# Minibinder design against an Agrococcus acetone carboxylase

This site sets large aromatic side chains beside basic residues and small polar loops. A binder has to cover the nonpolar surface while finding partners for the polar groups that it takes away from water. The target was acetone carboxylase from Agrococcus, possibly a single domain of it, and the binder had 93 residues. Every structure and binding outcome described here was computed, not measured.

Target sequence: MLDGGSGEARCSASGCGATAAHALHWRNPRIHSADRVKTWAACDEHRETLAAWLRSRGFPVTATAFGETVERIA

Starting binder: SPPISEEIMLDMLFDEFEDFIKRGGSENSLDSFFEKILSEDLFGNLSRRKLRRIFRKFKRKIERYLRENGSSEESIKKAFSLALKELKEEYLN

Backbone model:
């Protein structure tokens, strides 16, 4: 099944092979400046789990549709 | 236990390593780097076998970086000889 394109990004959750529908943009404020944005791909099932995990570590997170970019996170 | 793949976990660990270098770290202080990472409890309660696999891969990434940045094989081996004492105490015993 080729949802969302031909073998594109896969969900970042352990053991998940689903096509990503979301992007989680985050940074570790201890080591990343506001313009150093990291991005994880997430499927519908794992978007909230992954976002919660990042937030529990104190990392700010902004979710978008997959393929969108965020240049800065305060 | 963290809900992320091994590949993502390695990326996060390497971000920590790059920050360590940016702040003046070197192969001569790798033991301090690993002590810091282990104290942060980044990995949750992963099995000992999985932690060993992750750190083996992480070690390779660090070695490649150091080699590409001019460190000799002898210097790299010496640095990891010191750092592995900390890792063995946490993950092998």

Each round made one change to the working design, the best up to that point, and was judged against it.

## 1. Glutamine in place of Pro3

Pro3, in the binder's opening loop, lay against the target's Thr49, Leu50 and Trp53 and made a backbone hydrogen bond with Ser14. With glutamine, predicted binding was greatly reduced, and proline stayed. Only the backbone bond survived, suggesting that a flexible, polar side chain could not replace the compact ring on this largely nonpolar helix face.

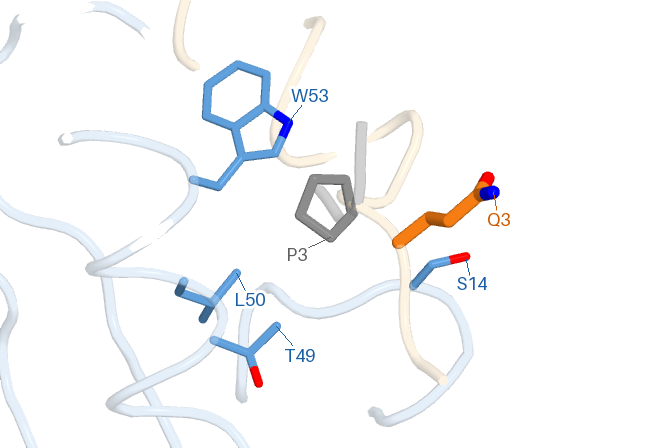
Glutamine in place of Pro3 near target Ser14, Thr49, Leu50 and Trp53, with the old side chain gray, the new one orange and target residues blue. Each close-up shows one of several predicted models, with close polar atoms joined by dashes; a bond that most other predictions lack is treated as absent in the text.

## 2. Proline in place of Glu40

The binder's loop residue Glu40 formed a salt bridge with target Arg30. The proline variant was predicted to bind much worse and was dropped. Proline found no lasting partner, and the binder shifted: its Glu16 reached target His32 and Arg36, but its Asp11 left Lys38. Both the missing charge and proline's backbone constraint may have contributed.

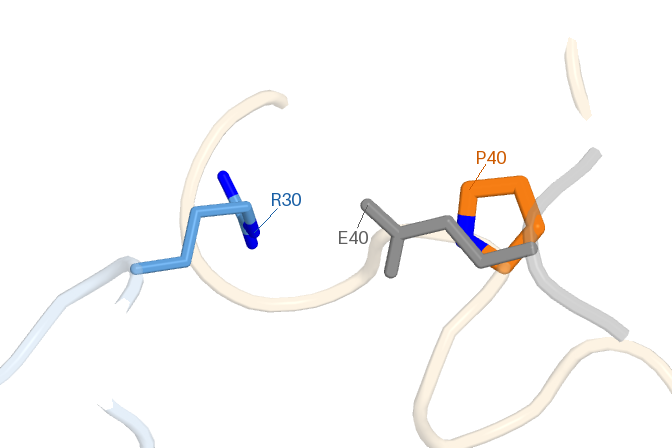
Proline in place of Glu40, with target Arg30.

## 3. Tyrosine in place of Glu16

Glu16, on the binder's first helix, also paired with target Arg30. Tyrosine improved predicted binding and entered the working design. It hydrogen-bonded to target Asn28 and rested against Ile31. A ring with a polar tip probably suited this mixed surface, and the lost charge may have been affordable because binder Glu40 still served Arg30.

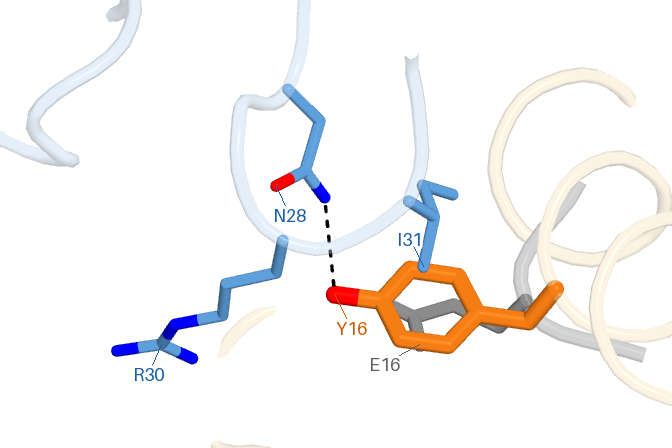
Tyrosine in place of Glu16, with target Asn28, Arg30 and Ile31.

## 4. Leucine in place of Glu18

In the working design, Glu18 on the first helix made a salt bridge with target Arg36. Leucine reduced predicted binding and was not kept. It only grazed the arginine, and binder Asp15 lost its packing against target His32. A hydrocarbon side chain seemed a poor trade for an acid beside this positive charge.

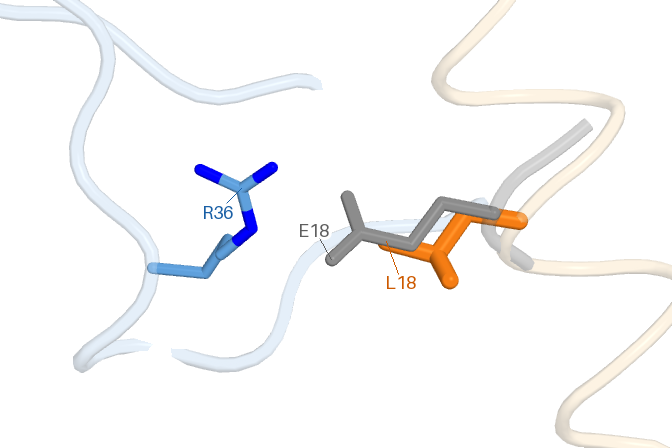
Leucine in place of Glu18, with target Arg36.

## 5. Asparagine in place of Ile4

Ile4, in the opening loop, touched target Trp40. The design with asparagine was predicted to bind far worse, so isoleucine remained. Asparagine lay against target Ala13 and Ser14 instead. Binder Pro3 reached Trp40 but lost its bond to Ser14, while binder Leu42 left Trp53 and Arg57. Removing a nonpolar anchor apparently unsettled the loop.

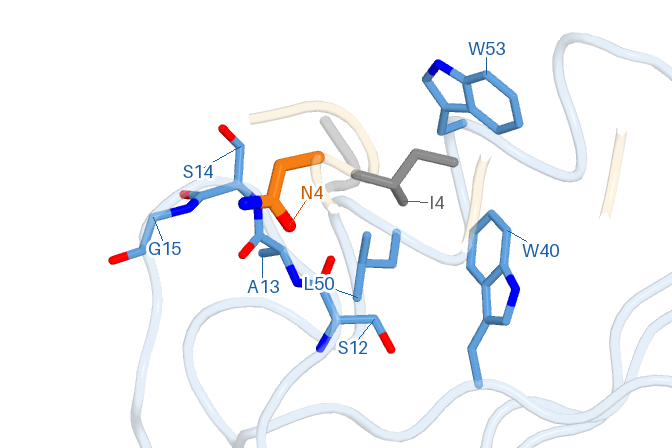
Asparagine in place of Ile4, with target residues including Ala13, Ser14 and Trp40.

## 6. Tyrosine in place of Ile8

Ile8, early in the first helix, contacted the target's Leu2, Ser12 and Trp40. Predicted binding was essentially unchanged with tyrosine, and the change was not adopted. The ring lost Leu2, kept the others and added a hydrogen bond to Ser12, while binder Ile4 gained Ser12 and Leu50. Binder Leu42, however, left target Trp53 and Arg57, perhaps cancelling the gains.

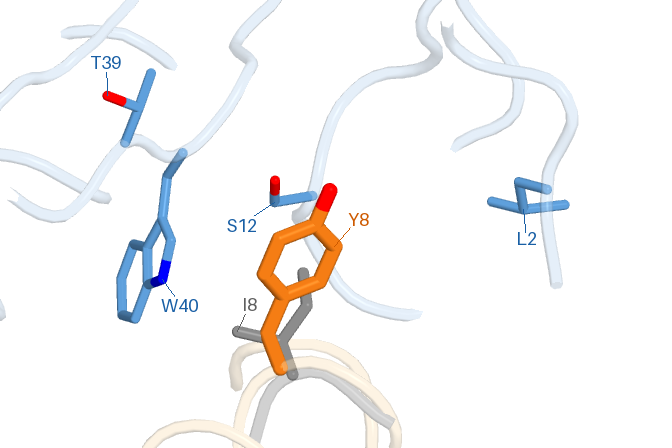
Tyrosine in place of Ile8, with target Leu2, Ser12, Thr39 and Trp40.

## 7. Tryptophan in place of Ile8

The same isoleucine, against target Leu2, Ser12 and Trp40, was next replaced by tryptophan. This design was predicted to bind better and became the working design, now carrying Trp8 and Tyr16.

Like tyrosine, tryptophan hydrogen-bonded to Ser12, lay against Ser12 and Trp40, and came with binder Ile4 reaching Ser12 and Leu50. The hydrogen bond alone therefore could not explain the improvement. This time binder Pro3 also gained target Thr49 and Leu42 held its contacts, suggesting that the indole fitted without a cost elsewhere.

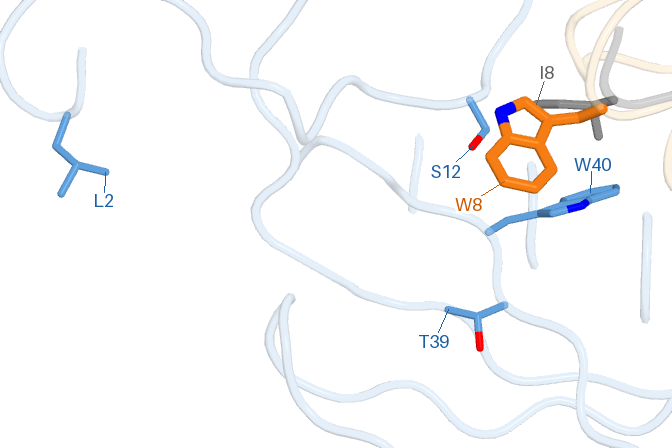
Tryptophan in place of Ile8, with target Leu2, Ser12, Thr39 and Trp40.

## 8. Leucine in place of Ile4

Binder Ile4 now sat among target Ser12, Trp40 and Leu50. Its isomer leucine sharply reduced predicted binding and was discarded. Leucine no longer reached Leu50, and binder Met12 lost target Phe59; a new salt bridge from binder Asp41 to Arg57 did not compensate. Nonpolar character was evidently not enough, and isoleucine's branch near the backbone may have supplied the necessary shape.

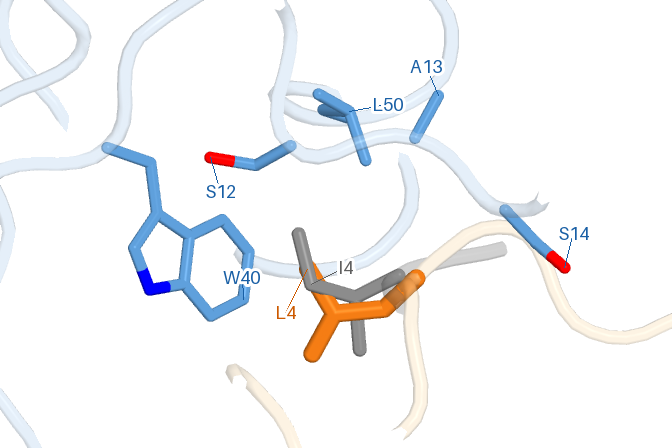
Leucine in place of Ile4, with target residues including Ser12, Trp40 and Leu50.

## 9. Glutamine in place of Pro3, in the newer design

Binder Pro3 still bonded to target Ser14 and covered Thr49, Leu50 and Trp53. Glutamine was again predicted to bind much worse and was rejected. It kept only the backbone bond. Binder Ile4 traded target Ser12 and Leu50 for Trp53, which binder Met9 lost, so proline probably helped position its neighbors too.

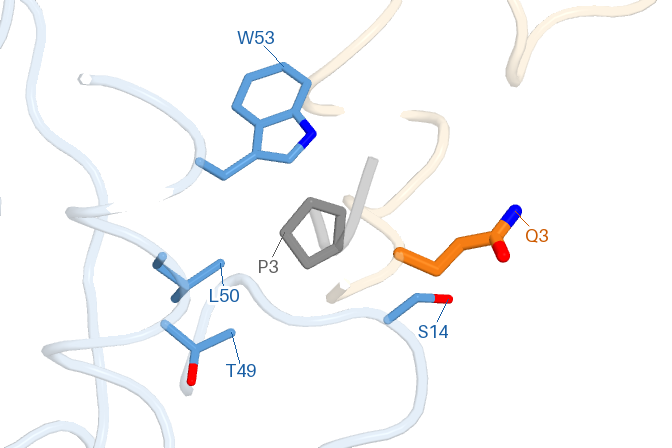
Glutamine in place of Pro3, with target Ser14, Thr49, Leu50 and Trp53.

## 10. Glycine in place of Ser5

Ser5, in the binder's opening loop, made a backbone-to-backbone hydrogen bond with target Ser12. Glycine left predicted binding about the same, and serine was retained. The bond persisted, as was reasonable for an interaction that used no side-chain atoms.

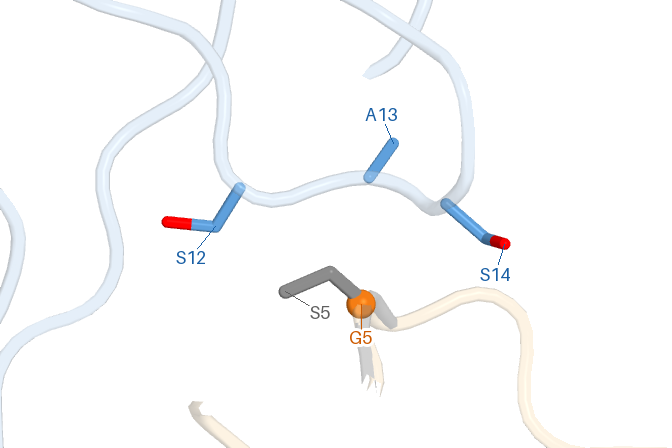
Glycine in place of Ser5, with target Ser12, Ala13 and Ser14.

## 11. Asparagine in place of Pro3

A shorter amide replaced the binder proline that met target Ser14, Thr49, Leu50 and Trp53. Predicted binding fell steeply, and the change was set aside. As with glutamine, only the Ser14 bond remained, and binder Ile4 moved from Ser12 and Leu50 to Trp53. Loss of the ring, more than amide length, was the likely cause.

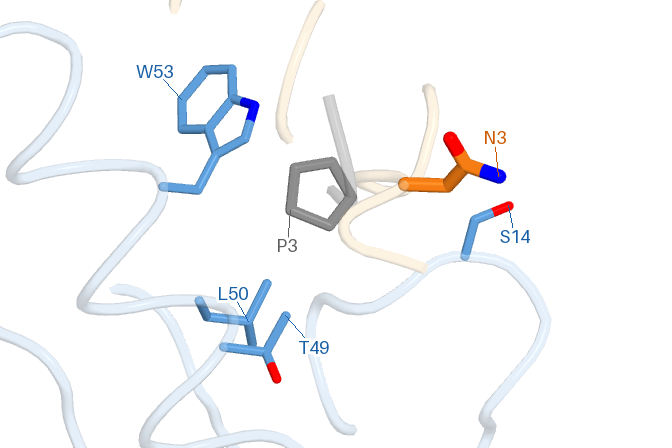
Asparagine in place of Pro3, with target Ser14, Thr49, Leu50 and Trp53.

## 12. Arginine in place of Tyr16

Binder Tyr16 hydrogen-bonded to target Asn28 and leaned on Ile31. With arginine the design was predicted to bind far worse, so tyrosine stayed. No reliable binding arrangement emerged, leaving no contacts to interpret. Losing the ring while placing a positive charge near target Arg30 was a plausible cause.

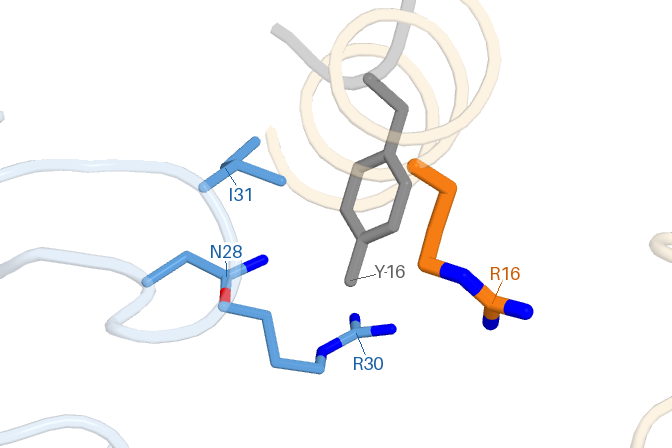
Arginine in place of Tyr16, with target Asn28, Arg30 and Ile31.

## 13. Leucine in place of Asp11

Asp11, on the first helix, formed a salt bridge with target Lys38. Leucine greatly reduced predicted binding and was not carried forward. It made no consistent contact, and the binder moved, with Pro3 leaving target Thr49, Ile4 leaving Leu50 and Trp8 losing its hydrogen bond to Ser12. The charge pair had probably helped hold the helix in register.

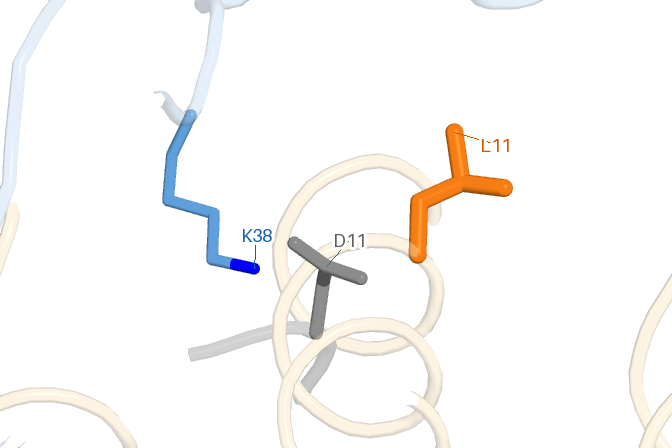
Leucine in place of Asp11, with target Lys38.

## 14. Methionine in place of Asp15

One helical turn further along, binder Asp15 hydrogen-bonded to target His32 and made salt bridges with Arg36 and Lys38. The methionine variant was predicted to bind much worse and was abandoned. Its placement on the target was too uncertain to read, but an uncharged thioether would be expected to leave this basic cluster poorly satisfied.

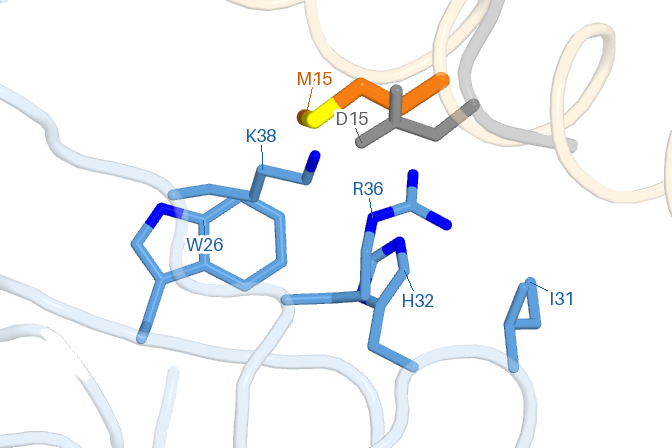
Methionine in place of Asp15, with target residues including His32, Arg36 and Lys38.

## 15. Glutamate in place of Ile4

This change put a charge where binder Ile4 met target Ser12, Trp40 and Leu50. Predicted binding was far lower, and the working design stood. Glutamate merely brushed target Ser14, and the binder repositioned, pulling Pro3 from Ser14, Thr49 and Trp53. A carboxylate is costly to bury, though the earlier leucine result suggested that shape mattered here as well.

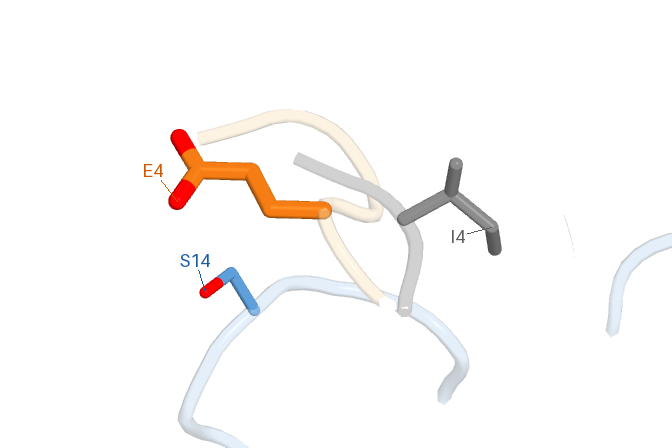
Glutamate in place of Ile4 near target Ser14, with the old binder superimposed on the new pose.

## 16. Leucine in place of Glu40

Binder Glu40 still paired with target Arg30. Leucine was predicted to bind worse and was not kept. It had no stable partner; binder Glu18 also lost target Arg36, and Leu42 lost Arg57 and Phe59, although Asp41 gained a salt bridge to Arg57. Since proline had also lowered predicted binding, the acid itself seemed useful, with proline's greater penalty perhaps arising from the backbone.

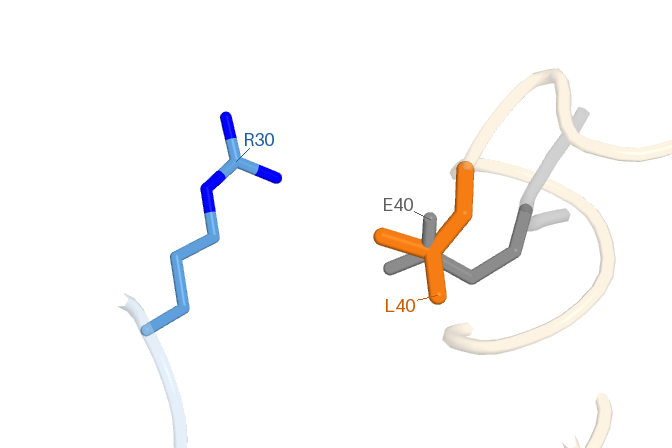
Leucine in place of Glu40, with target Arg30.

## 17. Phenylalanine in place of Asp41

The binder's loop residue Asp41 had only a glancing contact with target Arg57. Phenylalanine reduced predicted binding greatly, and aspartate remained. The ring was just as peripheral, so local contacts did not explain the result. The effect may have been indirect: binder Glu40 lost target Arg30, Met9 lost Trp53, and Asp15 lost its hydrogen bond to His32.

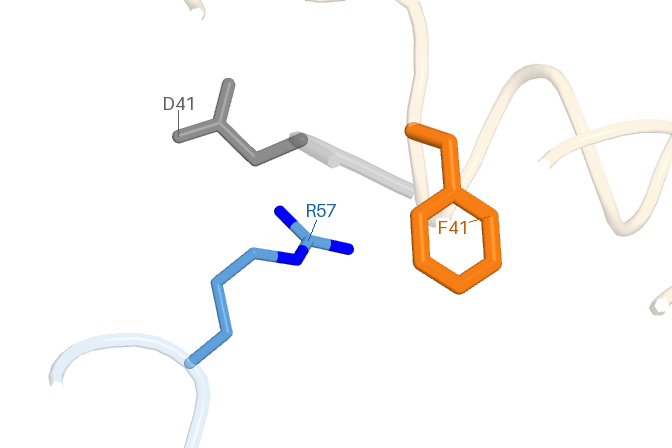
Phenylalanine in place of Asp41, with target Arg57.

## 18. Leucine in place of Pro2

Binder Pro2 rested against target Trp53. With leucine, predicted binding was reduced, and proline was kept. Leucine left the tryptophan and only skimmed target Ser14, while binder Pro3 lost Thr49. Consecutive prolines had probably stiffened the chain's end and held it against the target helix.

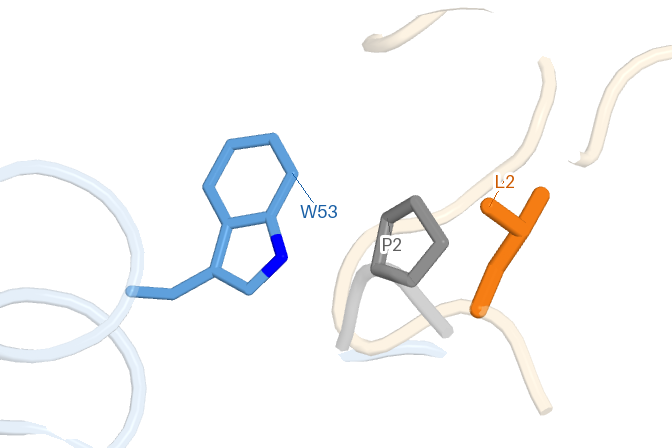
Leucine in place of Pro2, with target Trp53.

## The resulting design

The best design overall was the one from round 7, with tyrosine in place of Glu16 and tryptophan in place of Ile8. It was predicted to bind far better than the starting binder, and its interface was modelled with confidence.

Final binder: SPPISEEWMLDMLFDYFEDFIKRGGSENSLDSFFEKILSEDLFGNLSRRKLRRIFRKFKRKIERYLRENGSSEESIKKAFSLALKELKEEYLN

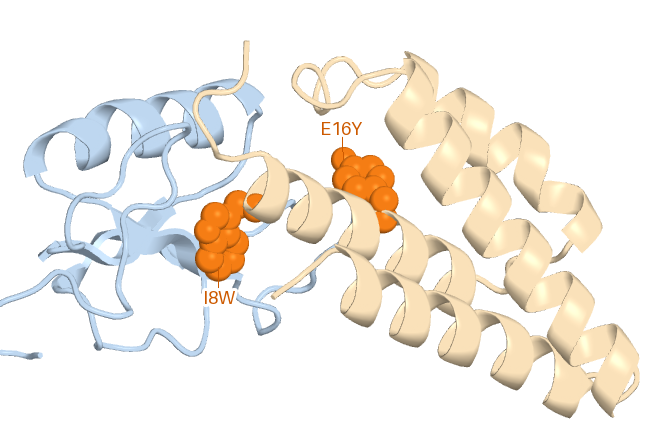
The whole final complex, with the target pale blue, the binder pale orange and the changed side chains, Trp8 and Tyr16, as orange spheres.

## What the predictions favor at this site

On the nonpolar surface around target Trp40, Leu50 and Trp53, the predictions favored a rigid, closely fitted binder loop: Pro2, Pro3 and Ile4. Polar replacements at positions 3 and 4 are best avoided, and even leucine fell short at 2 and 4. Position 5 bonded through its backbone and tolerated glycine. Binder Met9, Met12 and Leu42 also covered target Trp53, but were never varied.

On the first helix, the predictions favored aromatic rings able to hydrogen-bond: tryptophan at binder position 8, beside target Ser12 and Trp40, and tyrosine at 16, beside Asn28 and Ile31. Tyrosine at 8 brought no predicted gain, and arginine at 16 brought a large predicted loss.

Facing the target's basic residues, the predictions favored acids: binder Asp11 for Lys38, Asp15 for His32, Arg36 and Lys38, Glu18 for Arg36, and Glu40 for Arg30. Every nonpolar replacement tried at these positions reduced predicted binding. So did phenylalanine in place of Asp41, a caution against treating a residue with little direct contact as free to change.